Side-chain swaps in a nanobody against a DJ-1/PfpI family protein

An arginine projected from a strand of the target, a DJ-1/PfpI family protein from Micromonospora, into the binding face of a 114-residue nanobody. Around it lay valines, a proline and loops bearing acidic side chains. All structures and binding outcomes described here were computed, and none was measured in an assay.

The target sequence, possibly one domain of the protein: MRATGRSDTVLFVVYDGVRLLDVTGPLEVFTVANEHGGTYRPVLASPDGRDVVSSAGVRLGADVALSEVTGPVGTLVVPGAPDWQATAADRPLLDQIRRLAAGRQQQRVREAGEAERDDRPGGQAERGQRFPQALGSGHAR

The starting nanobody: QVQLVESGGGLVQVGGSLRLSCVVSGSIDRSDSIGWYRQAPGKRREMVADIFRRGRTFYAGSVKGRFTISRDNAKKTSYLQMNNVKPEDTGVYYCRLGFRKEYWGQGTQVTVSS

Modelled complex:
Amino acid sequence: MRATGRSDTVLFVVYDGVRLLDVTGPLEVFTVANEHGGTYRPVLASPDGRDVVSSAGVRLGADVALSEVTGPVGTLVVPGAPDWQATAADRPLLDQIRRLAAGRQQQRVREAGEAERDDRPGGQAERGQRFPQALGSGHAR
Amino acid sequence: QVQLVESGGGLVQVGGSLRLSCVVSGSIDRSDSIGWYRQAPGKRREMVADIFRRGRTFYAGSVKGRFTISRDNAKKTSYLQMNNVKPEDTGVYYCRLGFRKEYWGQGTQVTVSS
Repeated sequence: MRATGRSDTVLFVVYDGVRLLDVTGPLEVFTVANEHGGTYRPVLASPDGRDVVSSAGVRLGADVALSEVTGPVGTLVVPGAPDWQATAADRPLLDQIRRLAAGRQQQRVREAGEAERDDRPGGQAERGQRFPQALGSGHAR
Repeated sequence: QVQLVESGGGLVQVGGSLRLSCVVSGSIDRSDSIGWYRQAPGKRREMVADIFRRGRTFYAGSVKGRFTISRDNAKKTSYLQMNNVKPEDTGVYYCRLGFRKEYWGQGTQVTVSS
């Protein structure tokens, strides 16, 4: 029997100035999936664990600090922001994202010979082995 | 060292109510959620409900509106109030704790009888 706790975690990286729809859209996808038999566990994480204010002025609660996430998660959702230049300059945030992305990639390698994968979300979640390109760390591809 | 002890399982009649408790011993991180899962014979373990420290909750569609999860952070306890139970609710109910490191209780049996 496959353990469901680790593979079911969907981690949303939220931060001040995040585009609200980039969070709420994928969140609704996983919420609806749970209504139809899914077992996803959506987790909102901010840099220091405090609530953030989206670019639209709406406050988003955070469940955890990014630094408290030490193991791999099933899905990593990295929303965008209208002020992408400020986000791109936030080095501590980007370092945490890169750390979590690397951990998730290693998890997929460990699971490659196992039974069925059941965590393919439709949102901005990482999928497949092309993650560095999506986050800009491997742009030369 | 973290241990989870479930209690409150037993026999309940269709349409009745039952309240499960999960007491966590040891340190709980502010980030930890406390969840309830169940497993019927021959079926996969499935999520029933989950609750974060700040009170955000999630429910499986099959129990939404009938079950209520809550937590008492001072007592390090999660409760699952099961109302209007159905035969399909029969199974072993497990408490789950953890975001960073996953901990499970040993389970408590719930049997719904006519």

Numbering runs sequentially along each chain and follows no antibody scheme. That arginine, target Arg41, initially met binder Ser33 in CDR1, Asp50 in CDR2 and Arg96 in CDR3. CDR2 also covered target Pro42, Val43 and Asp63, while CDR3 reached the target stretch from Glu68 to Thr70. Each candidate was made from the baseline, the best design up to that point, and only improvements were carried forward.

1. R56Y replaced a CDR2 arginine that formed a salt bridge with target Asp63 and a hydrogen bond to the backbone of target Pro42. Checked in silico, it looked like a downgrade. The variant could not be placed reliably on the target. Tyrosine has no positive charge to offer Asp63, which was probably part of the cost.

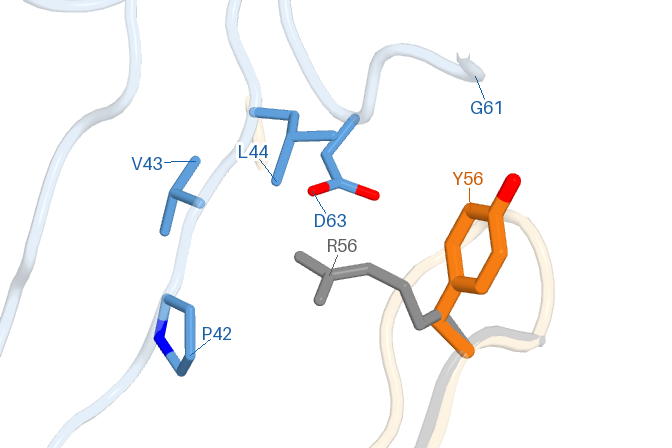
R56Y laid onto the earlier pose near target Pro42 and Asp63, with the old side chain gray, the new one orange and target residues blue. Throughout, dashed lines are the polar contacts of just the one model drawn; only those that persist from model to model count as bonds in the text.

2. F99L/R100S changed CDR3, where Phe99 rested against target Thr9, Val43 and Val69, and Arg100 touched target Glu68 and Thr70, hydrogen-bonding to the Glu68 backbone. This candidate outperformed the baseline in predicted binding and replaced it. Leu99 settled against target Val43 and Val64, its backbone bonding to target Thr9 and Arg41, while Ser100 bonded to the backbone of target Gly71. Binder Gly98 gained a backbone bond to Arg41, though binder Glu102 lost target Gly5. Smaller side chains may have let the loop's main chain approach more closely, but neither swap was tested alone.

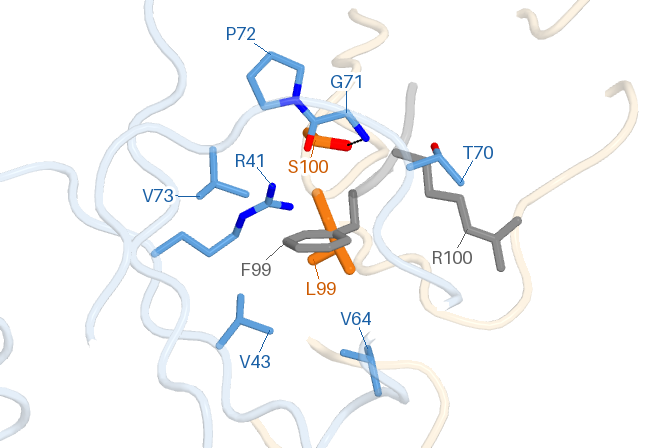
F99L/R100S with target Arg41, Val43, Val64 and Gly71.

3. K101G removed a CDR3 lysine side chain that had no lasting contact with the target. Introduced into the baseline, it produced essentially no change in predicted binding and was not kept. Glycine made no steady contact either, and binder Arg56 lost some packing against target Asp63. In this pose, position 101 apparently contributed little.

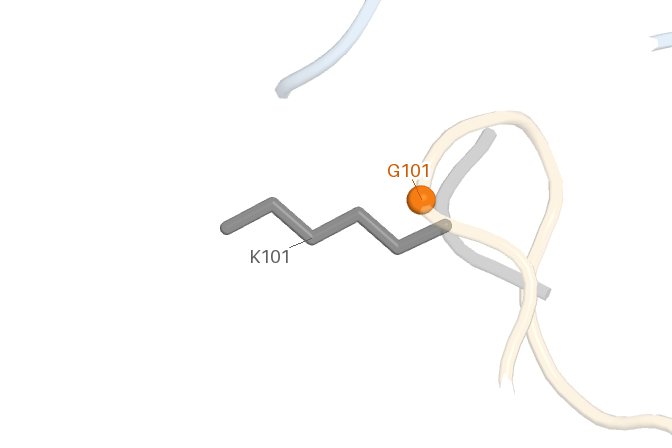
K101G, with no target residue near enough to draw.

4. F52H/R96H/S100W/E102Q altered CDR2 and CDR3 together. Phe52 had lain against target Val43 and Asp63, Arg96 beside target Arg41, Ser100 against target Gly71, and Glu102 against target Ser7. Following these swaps, the modelled complex was far less stable. No dependable pose emerged. A more polar ring against Val43 or a bulky tryptophan near Gly71 could have hurt, but the effects could not be separated.

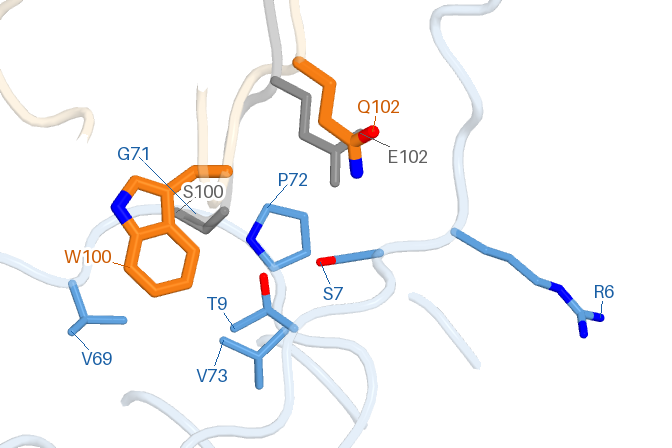
S100W/E102Q with target Ser7, Thr9, Gly71 and Pro72.

5. S33Q/D50E/F52R/R96Y rebuilt the surroundings of target Arg41, which had a hydrogen bond from Ser33, a salt bridge from Asp50 and a like charge nearby in Arg96. Phe52 covered target Val43 and Asp63. In silico, this looked like a large downgrade, with no trustworthy placement. Glutamate preserved the negative charge, so crowding by longer side chains, or an arginine over the hydrophobic Val43, seemed plausible causes.

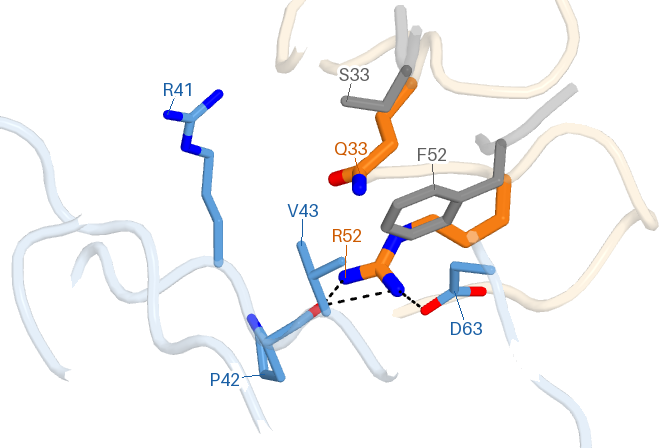
S33Q/F52R with target Arg41, Pro42, Val43 and Asp63.

6. S31R/R96S replaced a CDR1 serine that touched target Val64 and bonded to the backbone of target Glu68, along with the arginine beside target Arg41. The binder carrying both underperformed the baseline in predicted binding. Arg31 formed a salt bridge with Glu68, but Ser96 made no steady contact, the pose shifted, and CDR3 lost its hydrogen bonds to target Thr9 and Gly71. Those losses probably outweighed the better charge pairing.

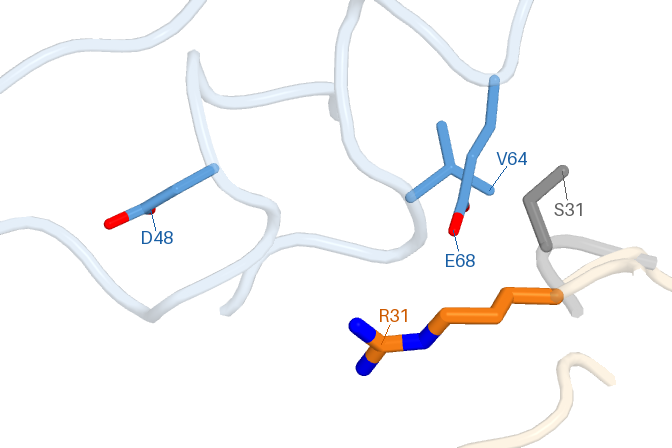
S31R with target Asp48, Val64 and Glu68.

7. F52Y/R56Y/R96E changed the phenylalanine over target Val43, the arginine bridging target Pro42 and Asp63, and the arginine next to target Arg41. Introduced into the baseline, the swaps produced a large loss in predicted binding. The pose was too uncertain to show whether Glu96 paired with Arg41. R56Y had already hurt alone and was a likely contributor.

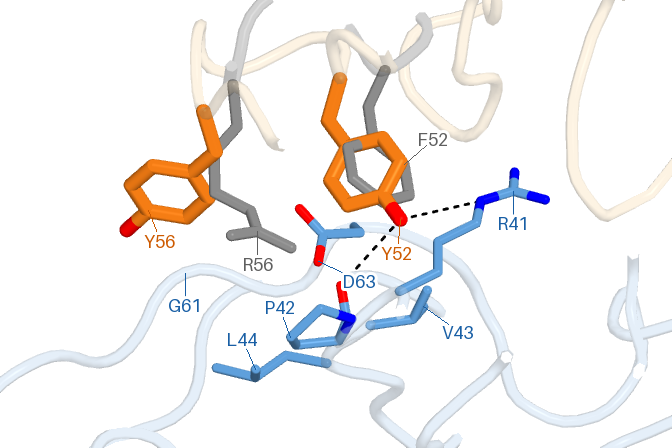
F52Y/R56Y with target Pro42, Val43 and Asp63.

8. D50Q put a neutral amide in place of the aspartate that was salt-bridged to target Arg41. Following the swap, the computed complex was less stable. Gln50 still lay against Arg41 but could not pair with its charge, and a new salt bridge from binder Arg30 to target Glu68 did not compensate. This suggested that contact alone was insufficient at position 50 and that the carboxylate mattered.

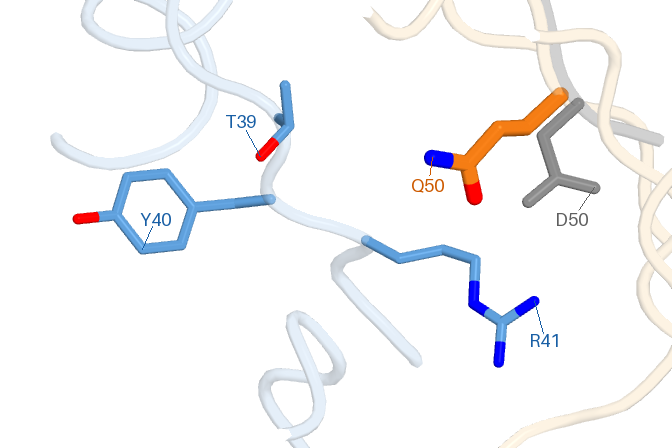
D50Q with target Thr39, Tyr40 and Arg41.

9. F52V/R54L/F58W reworked CDR2, where Phe52 touched target Val43 and Asp63, Arg54 bonded to the backbone of target Gly49, and Phe58 lay across target Arg41 and Pro42. Checked computationally, it looked like a severe downgrade, and no reliable contacts could be read. Leucine cannot donate a side-chain hydrogen bond, valine may have been too short, and tryptophan may have been too large.

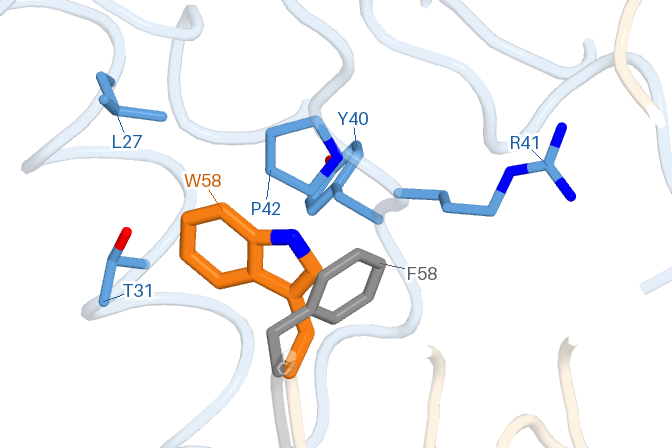
F58W with target Leu27, Thr31, Tyr40, Arg41 and Pro42.

10. F52L/R54K/E102D made conservative changes to the residues touching target Val43 and Asp63, target Gly49, and target Ser7, respectively. This candidate outperformed the baseline in predicted binding and took its place. In a shifted pose, Leu52 kept the old ring's partners, Lys54 bonded to the backbones of target Gly49 and Ala62, and Asp102 met target Pro72. Binder Leu99 gained main-chain hydrogen bonds with the backbone of target Thr70 and Gly71, while binder Arg96 and Gly98 lost contacts with target Arg41. The added backbone bonding may explain the gain, which belonged to the swaps as a group.

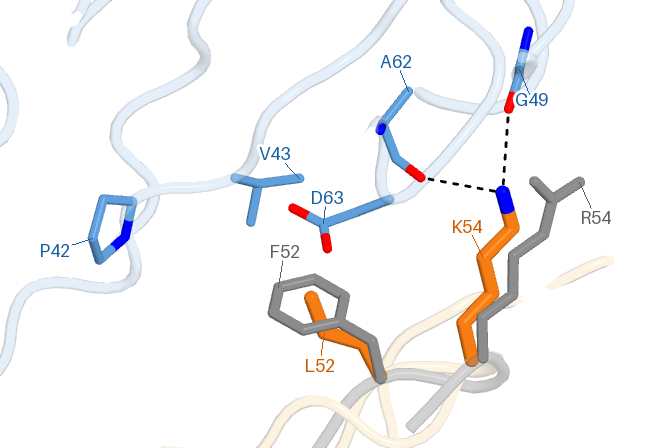
F52L/R54K with target Val43, Gly49, Ala62 and Asp63.

11. D50N/R56K/F58L/S100Y replaced the salt-bridge partners of target Arg41 and Asp63, the ring over target Arg41 and Pro42, and a serine that now only grazed target Glu68, Thr70 and Gly71. Together they produced a large loss in predicted binding and left the pose unresolved. Neutralizing position 50 probably contributed, as with D50Q, though the other swaps could have shared the blame.

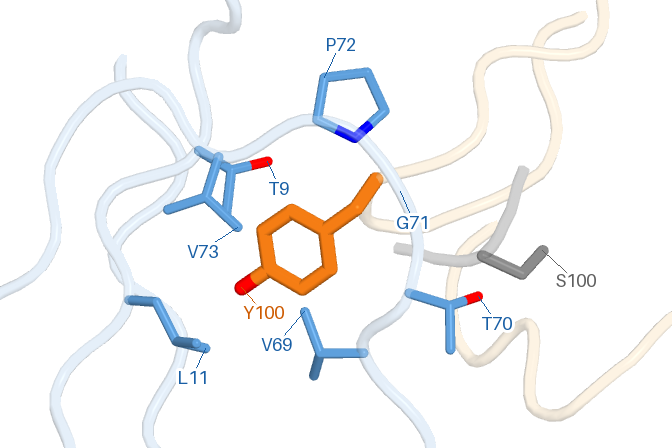
S100Y laid onto the earlier pose near target Val69, Thr70, Gly71 and Pro72.

12. S33G/R56V removed the hydroxyl bonded to target Arg41 and the arginine holding target Pro42 and Asp63. Afterwards, the modelled complex was much less stable, with no well-defined arrangement. Valine has neither the reach nor the charge of arginine, so losing the Asp63 salt bridge was again a reasonable suspect.

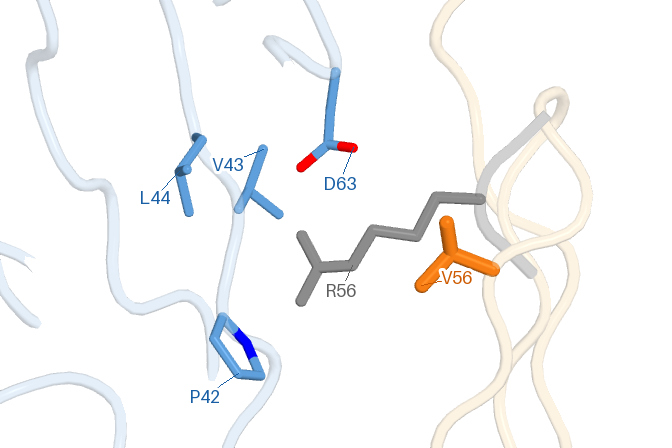
R56V with target Pro42, Val43, Leu44 and Asp63.

13. R30S/S33T/L52K changed an arginine that brushed target Glu68, the serine bonded to target Arg41, and the leucine against target Val43 and Asp63. In silico, it looked like a major downgrade, and the binder could not be positioned with confidence. Lysine might have paired with Asp63, but a charge over Val43 could have been costly, as suspected for F52R.

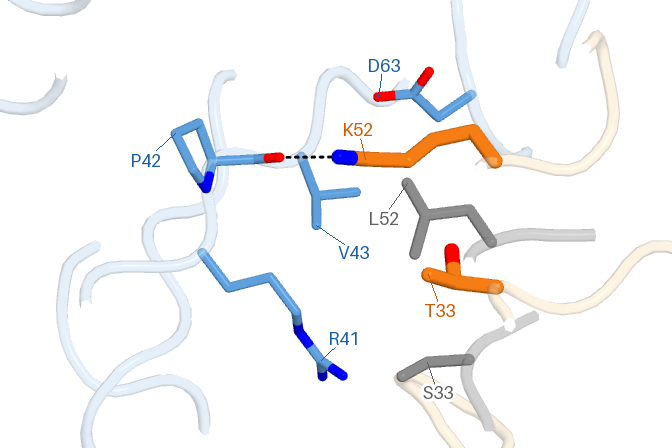
S33T/L52K with target Arg41, Pro42, Val43 and Asp63.

14. K101G returned on a baseline where the lysine lightly touched target Thr70. The binder carrying it outperformed that baseline in predicted binding, and the swap was kept. The Gly101 backbone now hydrogen-bonded to Thr70. The pose shift in candidate 10 had probably brought the loop close enough for glycine's flexibility to be useful, which would explain why the same swap had been neutral earlier.

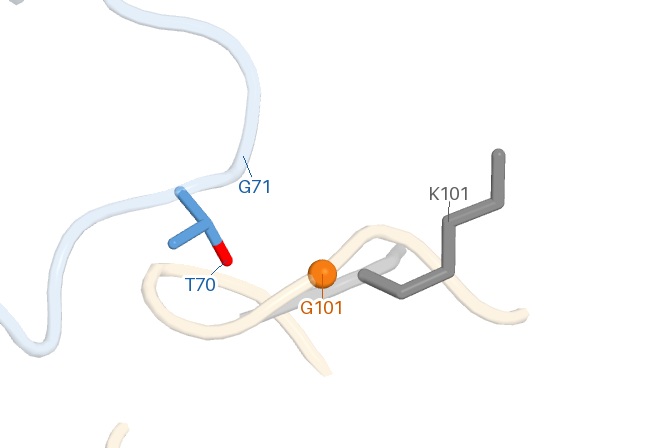
K101G with target Thr70 and Gly71.

15. D50Y/R96Y/G101N/D102A replaced the acid and the base flanking target Arg41, the glycine bonded to target Thr70, and the aspartate against target Pro72. Introduced into the baseline, they produced a large loss in predicted binding. The pose moved, both tyrosines lay against Arg41, and Tyr96 and binder Tyr37 hydrogen-bonded to it. Ala102 gained a backbone bond with target Ala3, while Asn101 lost the bond to Thr70. The new contacts apparently could not make up for the losses, notably the Arg41 salt bridge.

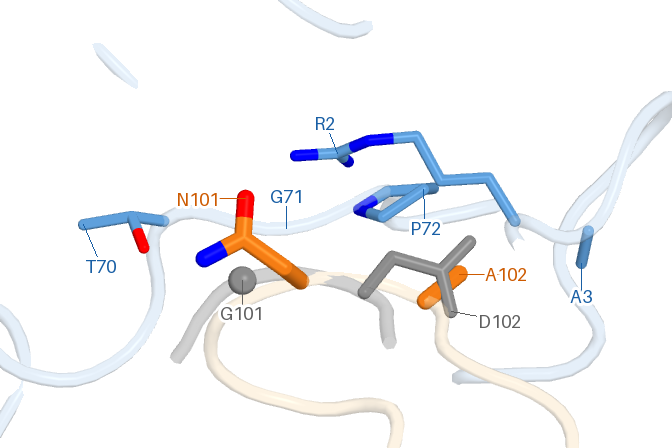
G101N/D102A with target Arg2, Ala3, Thr70, Gly71 and Pro72.

16. D50Q/F58N changed the aspartate paired with target Arg41 and the phenylalanine covering target Arg41 and Pro42. Following these swaps, the computed complex was far less stable. Gln50 touched Arg41 without a salt bridge, Asn58 scarcely reached Pro42, and the shifted binder lost contacts with target Glu68, Thr70 and Pro72. The drop exceeded that for D50Q alone, hinting that the ring mattered too, although the baselines differed.

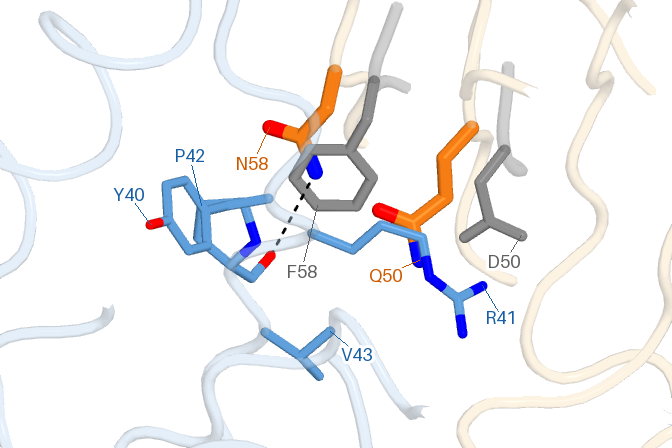
D50Q/F58N with target Tyr40, Arg41, Pro42 and Val43.

17. D29S/R30S/D32S/I34M remodelled CDR1. Asp29 and Ile34 had no persistent target contact, Arg30 by now formed a salt bridge with target Glu68, and Asp32 touched target Val64 while sitting near that same glutamate. Checked in silico, it looked like an upgrade and became the baseline. None of the new side chains held a steady contact. The pose shifted, binder Ser31 hydrogen-bonded to Glu68, and binder Ser33 lost its bond to target Arg41. Relief of repulsion between Asp32 and Glu68 may have helped, but the contacts did not fully explain the gain.

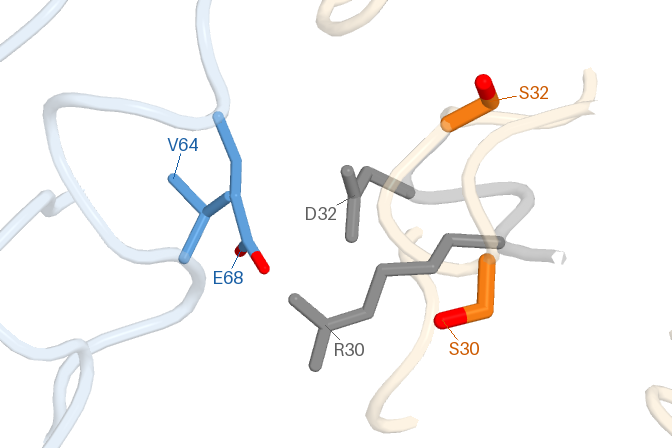
R30S/D32S with target Val64 and Glu68.

18. L52F/L99R/G101Q replaced the leucines on target Val43 and the glycine bonded to target Thr70. Leu52 also touched target Asp63, and Leu99 paired with the backbone of target Thr70 and Gly71. This candidate fell far below the baseline in predicted binding, with no credible pose. Since phenylalanine at 52 had been tolerated earlier, suspicion fell more on a charge against Val43 or the loss of glycine's flexibility.

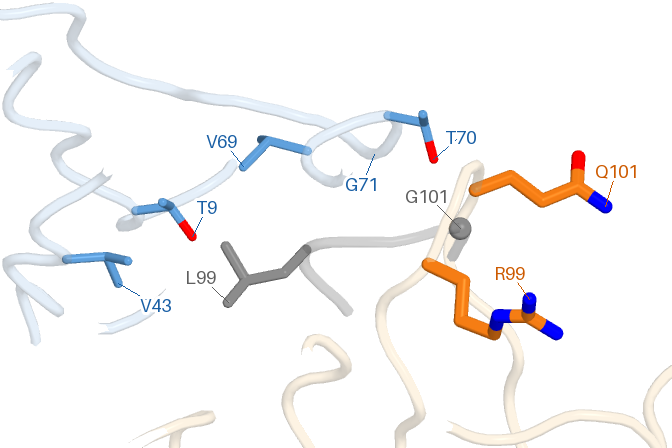
L99R/G101Q laid onto the earlier pose near target Thr9, Val43, Thr70 and Gly71.

Candidate 17 was the best overall, carrying D29S/R30S/D32S/I34M/F52L/R54K/F99L/R100S/K101G/E102D. It was predicted to bind far better than the starting nanobody, and its interface was modelled with confidence.

Its sequence: QVQLVESGGGLVQVGGSLRLSCVVSGSISSSSSMGWYRQAPGKRREMVADILRKGRTFYAGSVKGRFTISRDNAKKTSYLQMNNVKPEDTGVYYCRLGLSGDYWGQGTQVTVSS

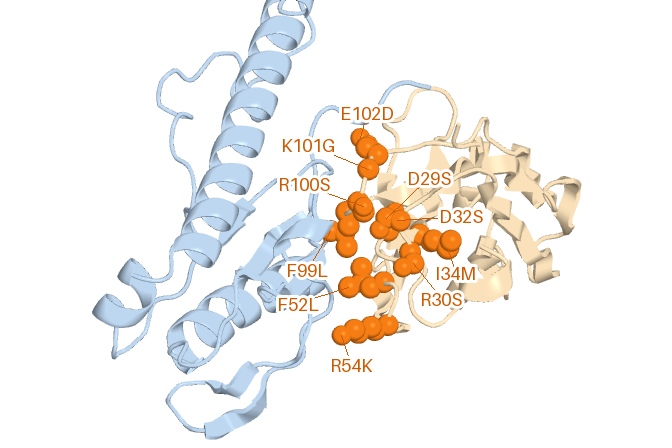
The whole final complex, with the target pale blue, the binder pale orange and side chains that differ from the start as orange spheres.

For this target, the predictions favored a CDR2 that matched the site's charges, with binder Asp50 against target Arg41 and binder Arg56 spanning target Asp63 and the Pro42 backbone. These were the best-supported requirements, because a single swap at either position hurt. With evidence only from combined swaps, they also favored binder Phe58 over target Arg41 and Pro42, leucines at binder positions 52 and 99 against target Val43, and binder Lys54 donating hydrogen bonds to the target backbone at Gly49 and Ala62.

In CDR3, they favored small residues, Ser100 and Gly101, in a loop whose main chain bonded to target Thr70 and Gly71, followed by Asp102 against target Pro72. Near target Glu68, a serine-rich CDR1 fared well, with Ser31 making the contact. The changes to avoid were neutralizing binder position 50 or 56 and, less certainly, placing a charge over target Val43 or a large aromatic at binder position 100. Binder Arg96 remained beside target Arg41 despite their like charges. Every candidate that replaced it was predicted to bind worse, but none replaced it alone, so its own contribution stayed unsettled.